The target is the ATPase of a bacterial ABC-type multidrug transporter.

Target sequence: MINIRDLTKLYKERVVVNQLNLQIHQGELFALLGQNGAGKTTTIKMLCGLLSPTEGDATIDGKSIVQNTQAVKQVINISPQETAIAPNLTVYENLLLFSQIYGYEKEKAQQQVYDKMALFGLTPHQHDKAKTLSGGYQRRLSVAMALMSNPKVLFLDEPTLGMDIRARNDVWNILKHLKGHVTIILTSHYLEEIEALADRVGIMHHGQICALGTIQQLISETGKHSLEEVFLEKTEEALL

Starting minibinder sequence: MKYAEALLKAFNLEPTEDFEKEMKALVKKAMKEYGLSKEEAEEVAYVLGILYLLIPFIDKESSFELFAKVYKKKQD

The predicted pose of the binder on its target:
Amino acid sequence: MINIRDLTKLYKERVVVNQLNLQIHQGELFALLGQNGAGKTTTIKMLCGLLSPTEGDATIDGKSIVQNTQAVKQVINISPQETAIAPNLTVYENLLLFSQIYGYEKEKAQQQVYDKMALFGLTPHQHDKAKTLSGGYQRRLSVAMALMSNPKVLFLDEPTLGMDIRARNDVWNILKHLKGHVTIILTSHYLEEIEALADRVGIMHHGQICALGTIQQLISETGKHSLEEVFLEKTEEALL
Amino acid sequence: MKYAEALLKAFNLEPTEDFEKEMKALVKKAMKEYGLSKEEAEEVAYVLGILYLLIPFIDKESSFELFAKVYKKKQD
């Protein structure tokens, strides 16, 4: 589904993403794990066509992010780190507007809205203004809105940042149900989120992938006992 | 609107002079043609501005009309 080849981003002389190579499979939930500044958000921006690579390329659904940018944007969507909802509109209104903006006729759009509200546990709140929702429900709404285009690939940037434990678990359960149906790329620096969600993880450090595989593979290959220990080993400055 | 500003920062996008001019024009149009408050008009403009960056194939006029009409309807 996604094939990244030597993807590089420089800001003046600072290398932010350094010759990234990665394949992400269709229907996979793949996590980019790393500290802030490791290159995660910059990588997502390049894949989404929000930022031009300095060098290299990637294909999404066989379409180059460099040569076929518009075709890529037709099959992807993003739920950004900050919630992109209209706070004075209801849950129903937010979802309906986005479905119609993506070009669906009113009847089809309405059916999609009802389906997504059911999937995201938003039906009891359908007539509540979005601003009255808890942070966890606002995040649910934001993710549901990104799905109104029926993307093949969904990018989630730090999807549970700042949430309490219950809200976080509720969002995680929803994302687990999307696995296999949508290809998901998730950025996080939160190890519990990766452990809860990811099919595979790429540990990103100083703009490079320094470990890649399932959590079990990473534990086995390093001789460690947890993803936390693997992460600490792989991100030690001595490895640079 | 603070949410739109937060999204631009989260994406490390800087507002251009042209983008800011377009957003201000949307706010004025929403207030004048649909009678929206400044807060409502800014919300419409910033949400649409983000969509314009993410979804290059949307029809800007019809998208604006849909959002503005929803806010206008809520005033009744």
């Amino acid at each position: 589904m996604i094939n990244i080849r030597d993807l590089t981003k420089l800001y003046k002389e600072r290398v932010v993403v350094n010759q990234l190579n990665l394949q992400i499979h269709q229907g996979e939930l793949f996590a980019l794990l790393g500290q802030n500044g490791a290159g995660k958000t910059t990588t997502i921006k390049m894949l989404c066509g929000l930022l031009s690579p300095t060098e290299g390329d990637a294909t999404i659904d066989g379409k180059s992010i460099v040569q076929n940018t518009q075709a890529v944007k037709q099959v992807i969507n993003i739920s950004p780190q900050e919630t992109a909802i209209a706070p004075n509109l209801t849950v129903y209104e937010n979802l309906l507007l986005f479905s119609q903006i993506y070009g669906y006729e009113k009847e089809k759009a309405q059916q999609q809205v009802y389906d997504k509200m059911a999937l995201f546990g938003l039906t009891p709140h359908q007539h509540d203004k979005a601003k009255t929702l808890s942070g966890g429900y606002q995040r649910r709404l934001s993710v549901a809105m990104a799905l109104m285009s029926n993307p093949k690939v969904l990018f989630l940037d730090e999807p549970t940042l700042g949430m309490d434990i219950r809200a976080r678990n509720d969002v995680w359960n929803i994302l687990k149900h999307l696995k296999g149906h949508v290809t998901i790329i998730l950025t996080s620096h939160y190890l519990e989120e990766i452990e809860a969600l990811a099919d595979r993880v790429g540990i990103m450090h100083h703009g490079q992938i320094c470990a890649l595989g399932t959590i079990q593979q990473l534990i086995s290959e390093t001789g460690k006992h947890s993803l936390e220990e693997v992460f600490l080993e792989k991100t030690e400055e001595a490895l640079l | 609107m603070k949410y739109a500003e937060a999204l631009l920062k989260a994406f490390n996008l800087e507002p251009t002079e042209d983008f800011e001019k377009e957003m201000k024009a949307l706010v004025k149009k929403a207030m004048k043609e649909y009678g929206l408050s400044k807060e409502e008009a800014e919300e419409v403009a910033y949400v649409l501005g983000i969509l314009y960056l993410l979804i290059p194939f949307i029809d800007k006029e019809s998208s604006f009309e849909l959002f503005a009409k929803v806010y206008k309807k809520k005033q009744d």

All structures and binding outcomes here are computed predictions, and none comes from an experiment.

## Position 66

Q: What does L to Y at binder position 66 do to the starting design?

A: Predicted affinity is lower. The leucine, in helix 4, rests against target Q100, whereas the tyrosine candidate has no reliable placement. A rigid ring may fit poorly here. The start remains the working design.

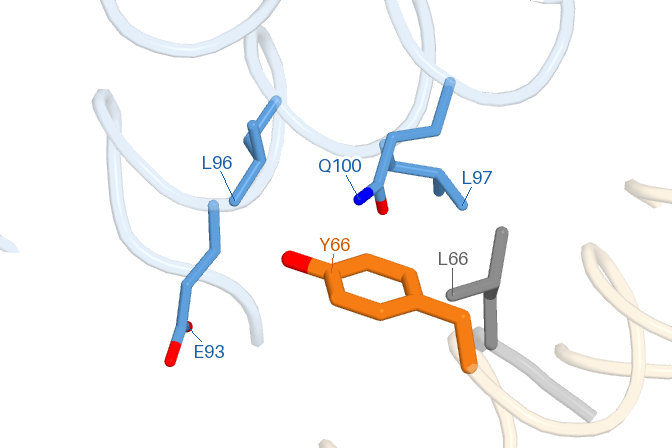
L to Y at position 66, with the old side chain gray, the new one orange, and target E93, L96, L97 and Q100 blue. Each close-up shows one of several predicted models, with close polar atoms joined by dashes; the text goes by what most predictions agree on, which may be fewer bonds.

## Positions 53 and 66

Q: What about L to P at position 53 with L to G at position 66?

A: This candidate is predicted to bind worse. Binder L53 grazes target L50 and K73, and binder L66 meets target Q100; after replacement, the pose is uncertain. Proline and glycine can both destabilize helices, so either could be responsible.

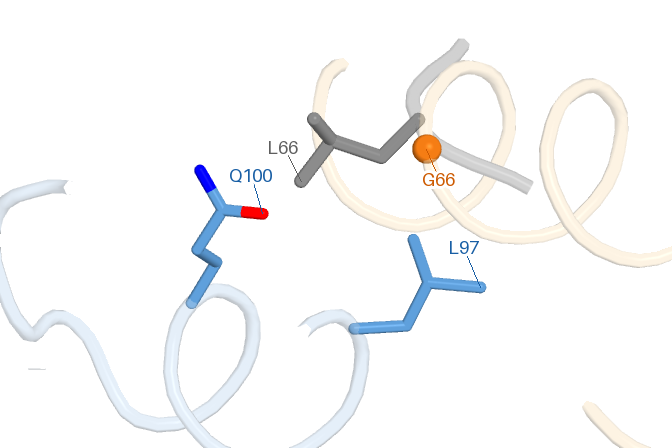
L to G at position 66, overlaid on the earlier pose, with target L97 and Q100.

## Position 43

Q: How does E to L at position 43 fare?

A: Computed binding goes down. The glutamate, in helix 3, lies against target A86 and P87 and hydrogen-bonds to N88. Leucine's side chain cannot make that bond, which may explain why no dependable pose emerges.

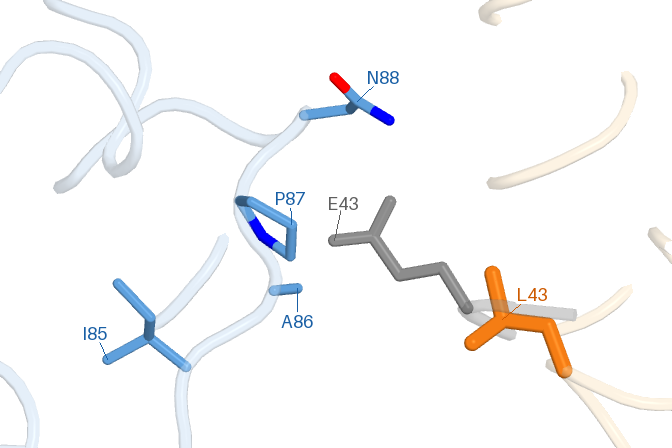
E to L at position 43, with target I85 through N88.

## Positions 43 and 71

Q: What follows from E to A at position 43 with Y to L at position 71?

A: The pair is predicted to be deleterious. It removes the glutamate that bonds to target N88 and the ring that meets target L89. The resulting placement is unreliable, and the two effects cannot be separated.

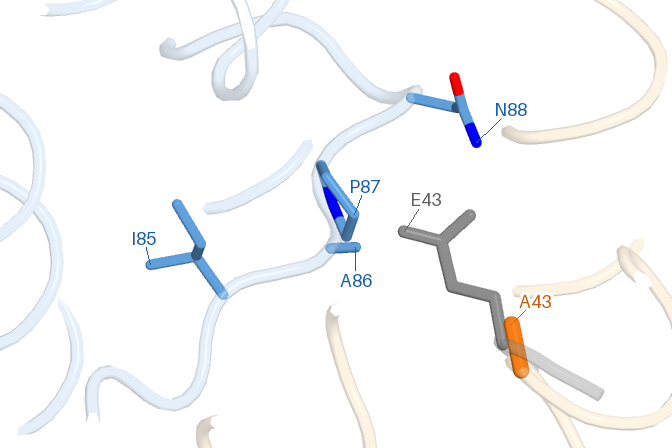
E to A at position 43, overlaid on the earlier pose, with target I85 through N88.

## Positions 7 and 43

Q: And L to A at position 7 with E to I at position 43?

A: Predicted affinity is lower. Binder L7, in helix 1, covers target P80 and A84. Alanine offers less surface, and isoleucine lacks glutamate's bonding group for target N88. Either loss might explain this candidate's uncertain pose.

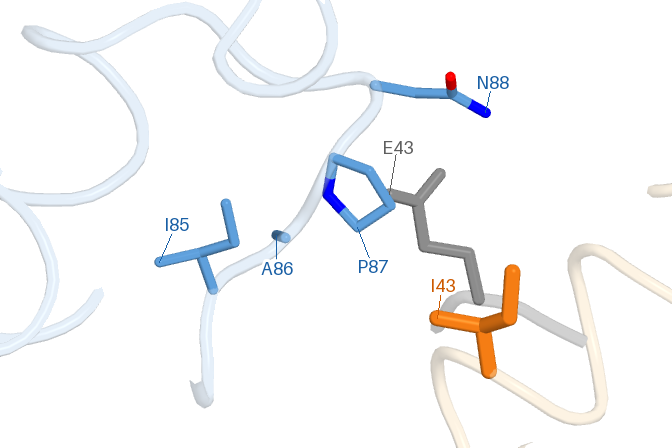
E to I at position 43, with target I85 through N88.

## Position 54

Q: What happens with L to F at position 54?

A: The replacement is predicted to be neutral and is not kept. Both side chains reach from helix 3 to target L50 and I78, suggesting that this hydrophobic patch accommodates either. Binder A10 also gains contact with target E82.

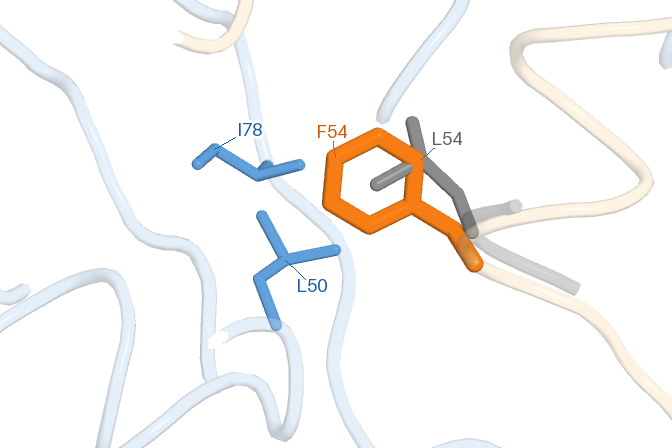
L to F at position 54, with target L50 and I78.

## Position 62

Q: What does S to D at position 62 bring?

A: Computed binding stays about level. Neither residue, in helix 4, touches the target consistently, so the added charge probably has nothing to engage.

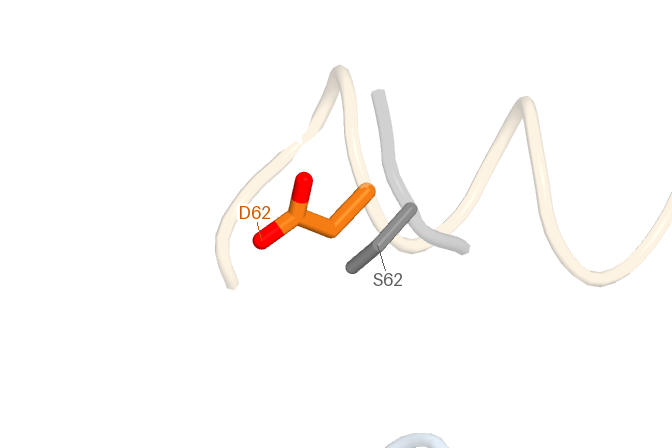
S to D at position 62, with no target residue near enough to draw.

## Positions 12 and 54

Q: How do N to L at position 12 and L to K at position 54 fare together?

A: Predicted affinity is about the same. Binder N12, in a loop, brushes target Y11 and K45; leucine lies against target T41 and K45, with a backbone hydrogen bond to K45. Binder K54 keeps contact with target I78 and trades L50 for a hydrogen bond to N77. The new contacts yield no evident net gain, and neither replacement is kept.

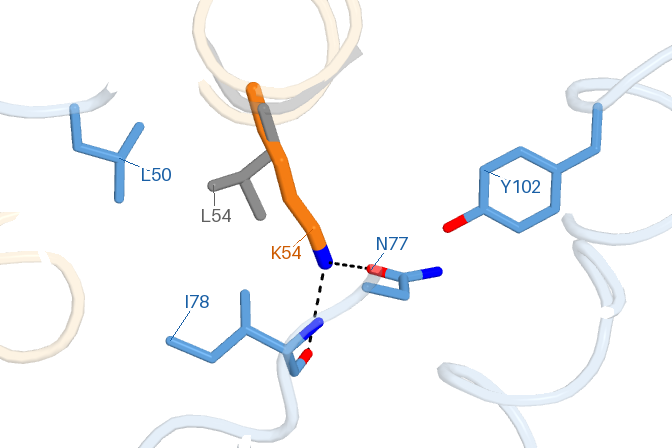
L to K at position 54, with target L50, N77, I78 and Y102.

## Position 40

Q: What about E to L at position 40?

A: This candidate is predicted to bind far better and becomes the working design. The glutamate, in helix 3, has no persistent contact, but leucine settles against target N88, as binder E43 now does too. In helix 1, A10 takes over from A6 against target E82, and binder F11 leaves target I78. Leucine may help by shielding the neighboring hydrogen bonds to N88 from water.

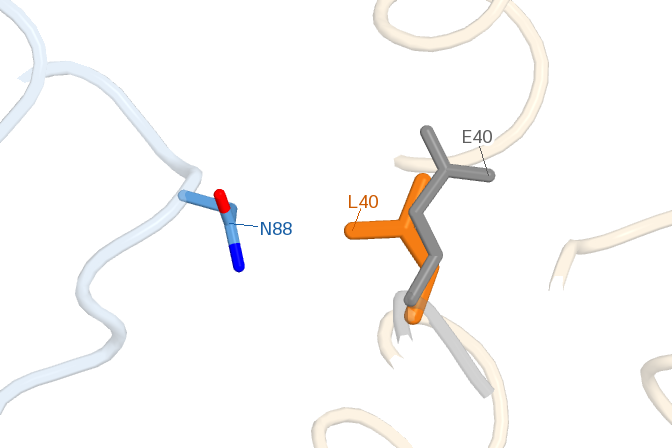
E to L at position 40, with target N88.

## Positions 39 and 74

Q: What comes of E to Y at position 39 with K to R at position 74?

A: The pair is predicted to be neutral and is set aside. Tyrosine leans on target N88, which the glutamate only skims. Arginine preserves the salt bridge to target E93 and adds packing against L89 and E93. More contact need not mean higher predicted affinity.

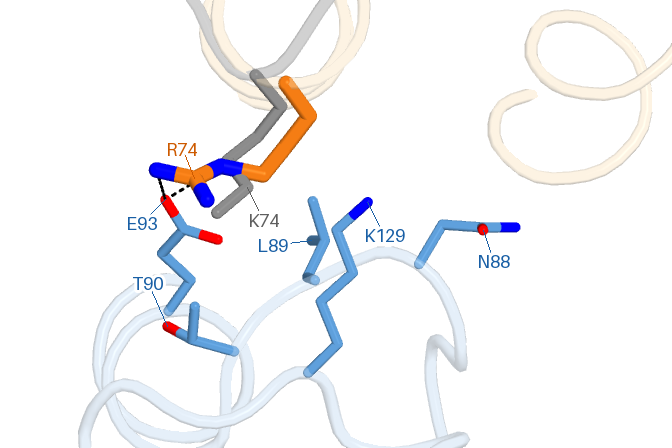
K to R at position 74, with target residues including L89 and E93.

## Position 54

Q: How does L to V at position 54 compare?

A: Computed binding goes down. In the working design, the leucine touches target L50; valine touches target I78 instead. Its shorter, beta-branched side chain may cover the patch less well or suit the helix less.

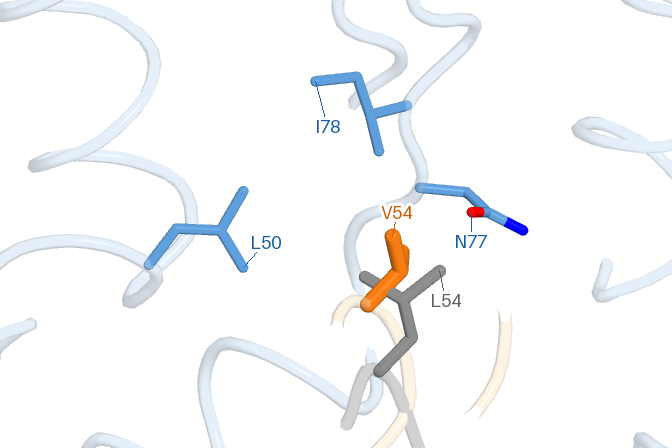
L to V at position 54, with target L50, N77 and I78.

## Positions 43 and 54

Q: What if E to A at position 43 accompanies L to I at position 54?

A: Predicted affinity is far lower. Binder E43 hydrogen-bonds to both backbone and side chain of target N88, and binder L54 meets target L50; the candidate has no trustworthy pose. Losing those bonds is a plausible cause, though beta-branched isoleucine may contribute.

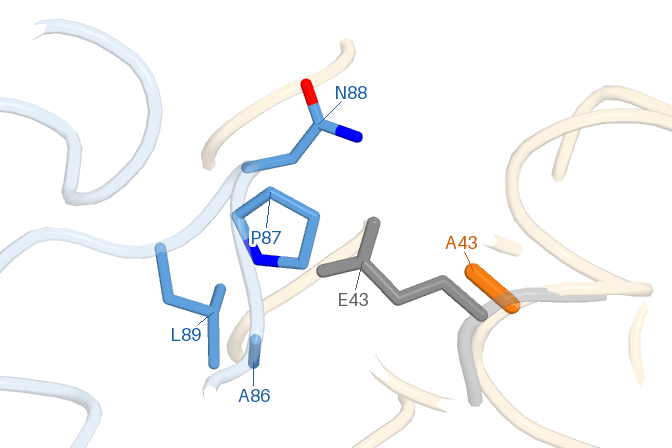
E to A at position 43, overlaid on the earlier pose, with target A86 through L89.

## Positions 55 and 67

Q: What about I to S at position 55 with F to A at position 67?

A: The candidate is predicted to bind better, and both replacements join the working design. Binder I55 rests on target Y102, which serine scarcely reaches. Binder F67 covers target L97, F98 and I101, while alanine retains only L97. Meanwhile, binder I50, L51 and F57 gain contact with target A84, Y102 and K73, respectively. Smaller side chains may let the binder seat more closely, but neither replacement can be credited alone.

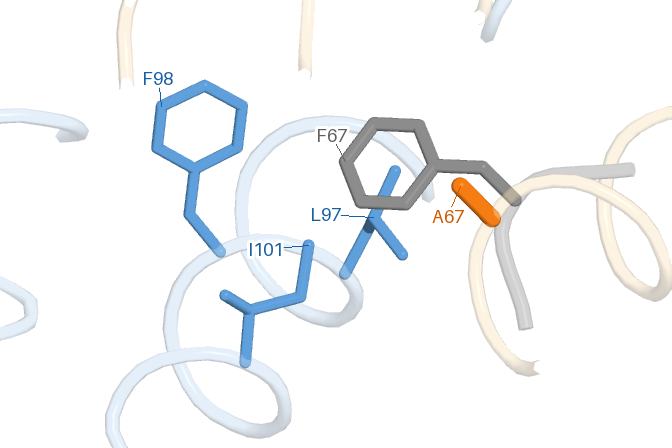
F to A at position 67, with target L97, F98 and I101.

## Position 58

Q: What does I to F at position 58 do?

A: It is predicted to be deleterious. This loop isoleucine sits against target I101, whereas phenylalanine makes only glancing contact, although binder I50 gains target F98. The flat ring probably matches this surface less well.

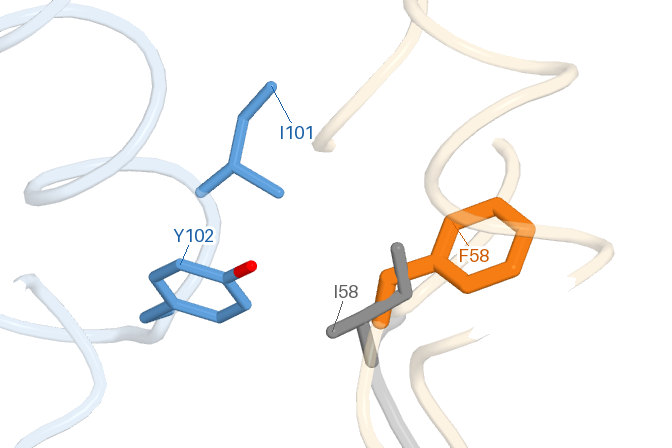
I to F at position 58, with target I101 and Y102.

## Positions 12 and 54

Q: And N to I at position 12 with L to F at position 54?

A: Computed binding hardly changes. Binder N12's backbone hydrogen bond to target K45 gives way to faint contact with T41 and K45, while phenylalanine preserves packing against target L50 and I78. The contacts do not explain why the lost bond carries no apparent cost.

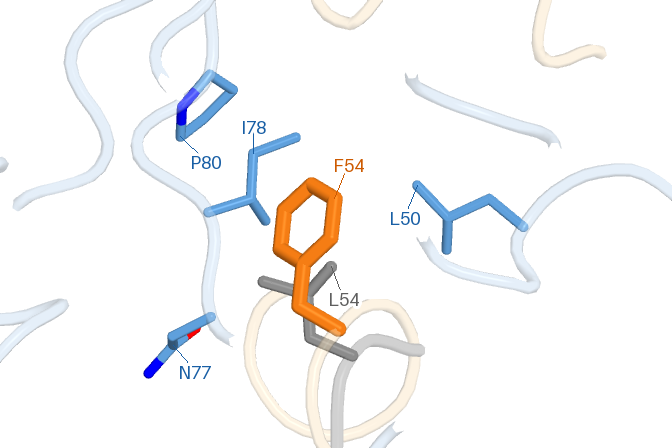
L to F at position 54, with target L50, N77, I78 and P80.

## Position 46

Q: How does Y to F at position 46 fare?

A: The replacement is predicted to be neutral. Tyrosine, in helix 3, only skims target T83, A84 and I85, and phenylalanine skims I85. The hydroxyl appears to contribute little.

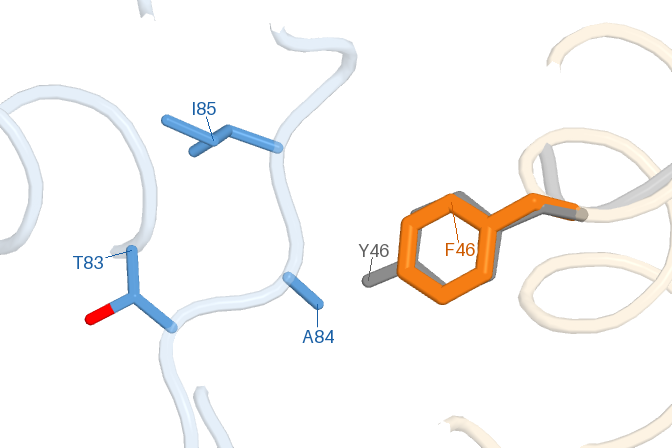
Y to F at position 46, with target T83, A84 and I85.

## Position 74

Q: What follows from K to D at position 74?

A: Predicted affinity is about unchanged. Lysine lies against target L89 and forms a salt bridge with E93; aspartate instead puts a like charge near E93. Binder V70 gains contact with that glutamate and may compensate, or water may screen the charges.

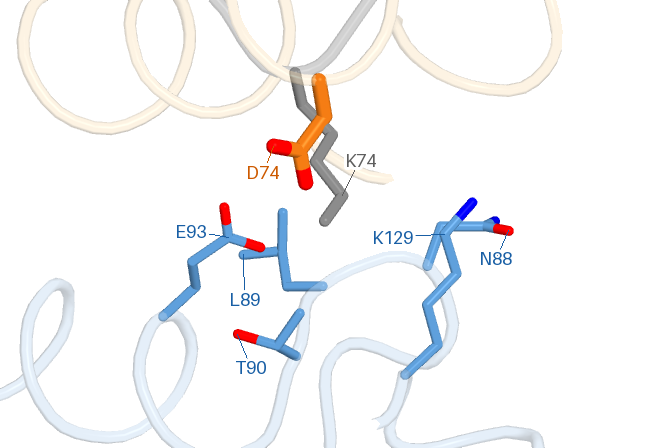
K to D at position 74, with target residues including L89 and E93.

## Position 66

Q: What happens with L to K at position 66?

A: Computed binding stays about the same, so the working design stands. Both residues lie against target Q100 and I101, and lysine's flexible hydrocarbon stem probably substitutes for leucine.

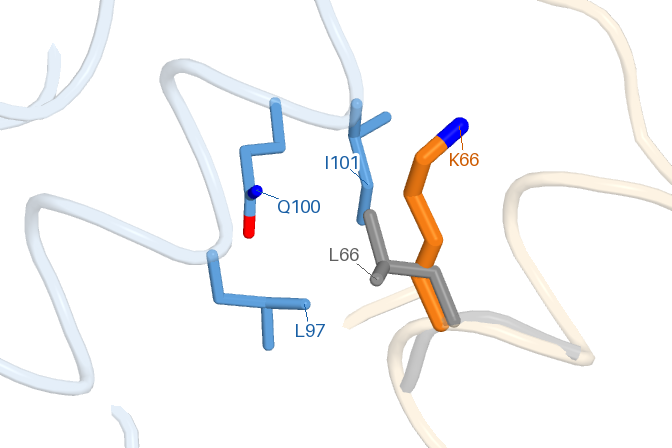
L to K at position 66, with target L97, Q100 and I101.

## What the predictions favor

The best design overall carries E to L at position 40, I to S at position 55 and F to A at position 67. It is predicted to bind far better than the start, with a confidently modelled interface.

Final sequence: MKYAEALLKAFNLEPTEDFEKEMKALVKKAMKEYGLSKELAEEVAYVLGILYLLSPFIDKESSFELAAKVYKKKQD

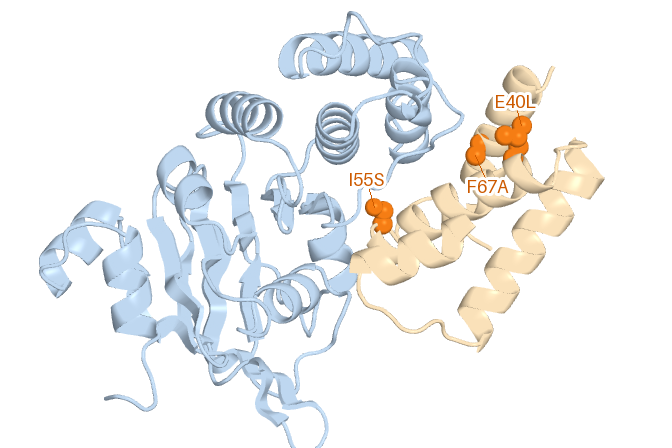
The final complex, with the target pale blue, the binder pale orange and the replaced side chains as orange spheres.

At the target's A86 to N88 loop, the predictions favor a hydrogen-bonding glutamate at binder position 43, flanked by leucine at 40. Against the target helix bearing F98, I101 and Y102, they favor aliphatic packing from binder V47, L51 and I58, with small residues at 55 and 67 as a pair. Binder F11 and L54 cover target L50, and phenylalanine serves about as well at 54. Binder position 66 accepts leucine or lysine, while charge at 62 or 74 seems to matter little.

The predictions argue against binder valine at 54, phenylalanine at 58, tyrosine at 66, and proline at 53 combined with glycine at 66. Most consistently, they disfavor candidates that exchange binder E43 for a nonpolar residue.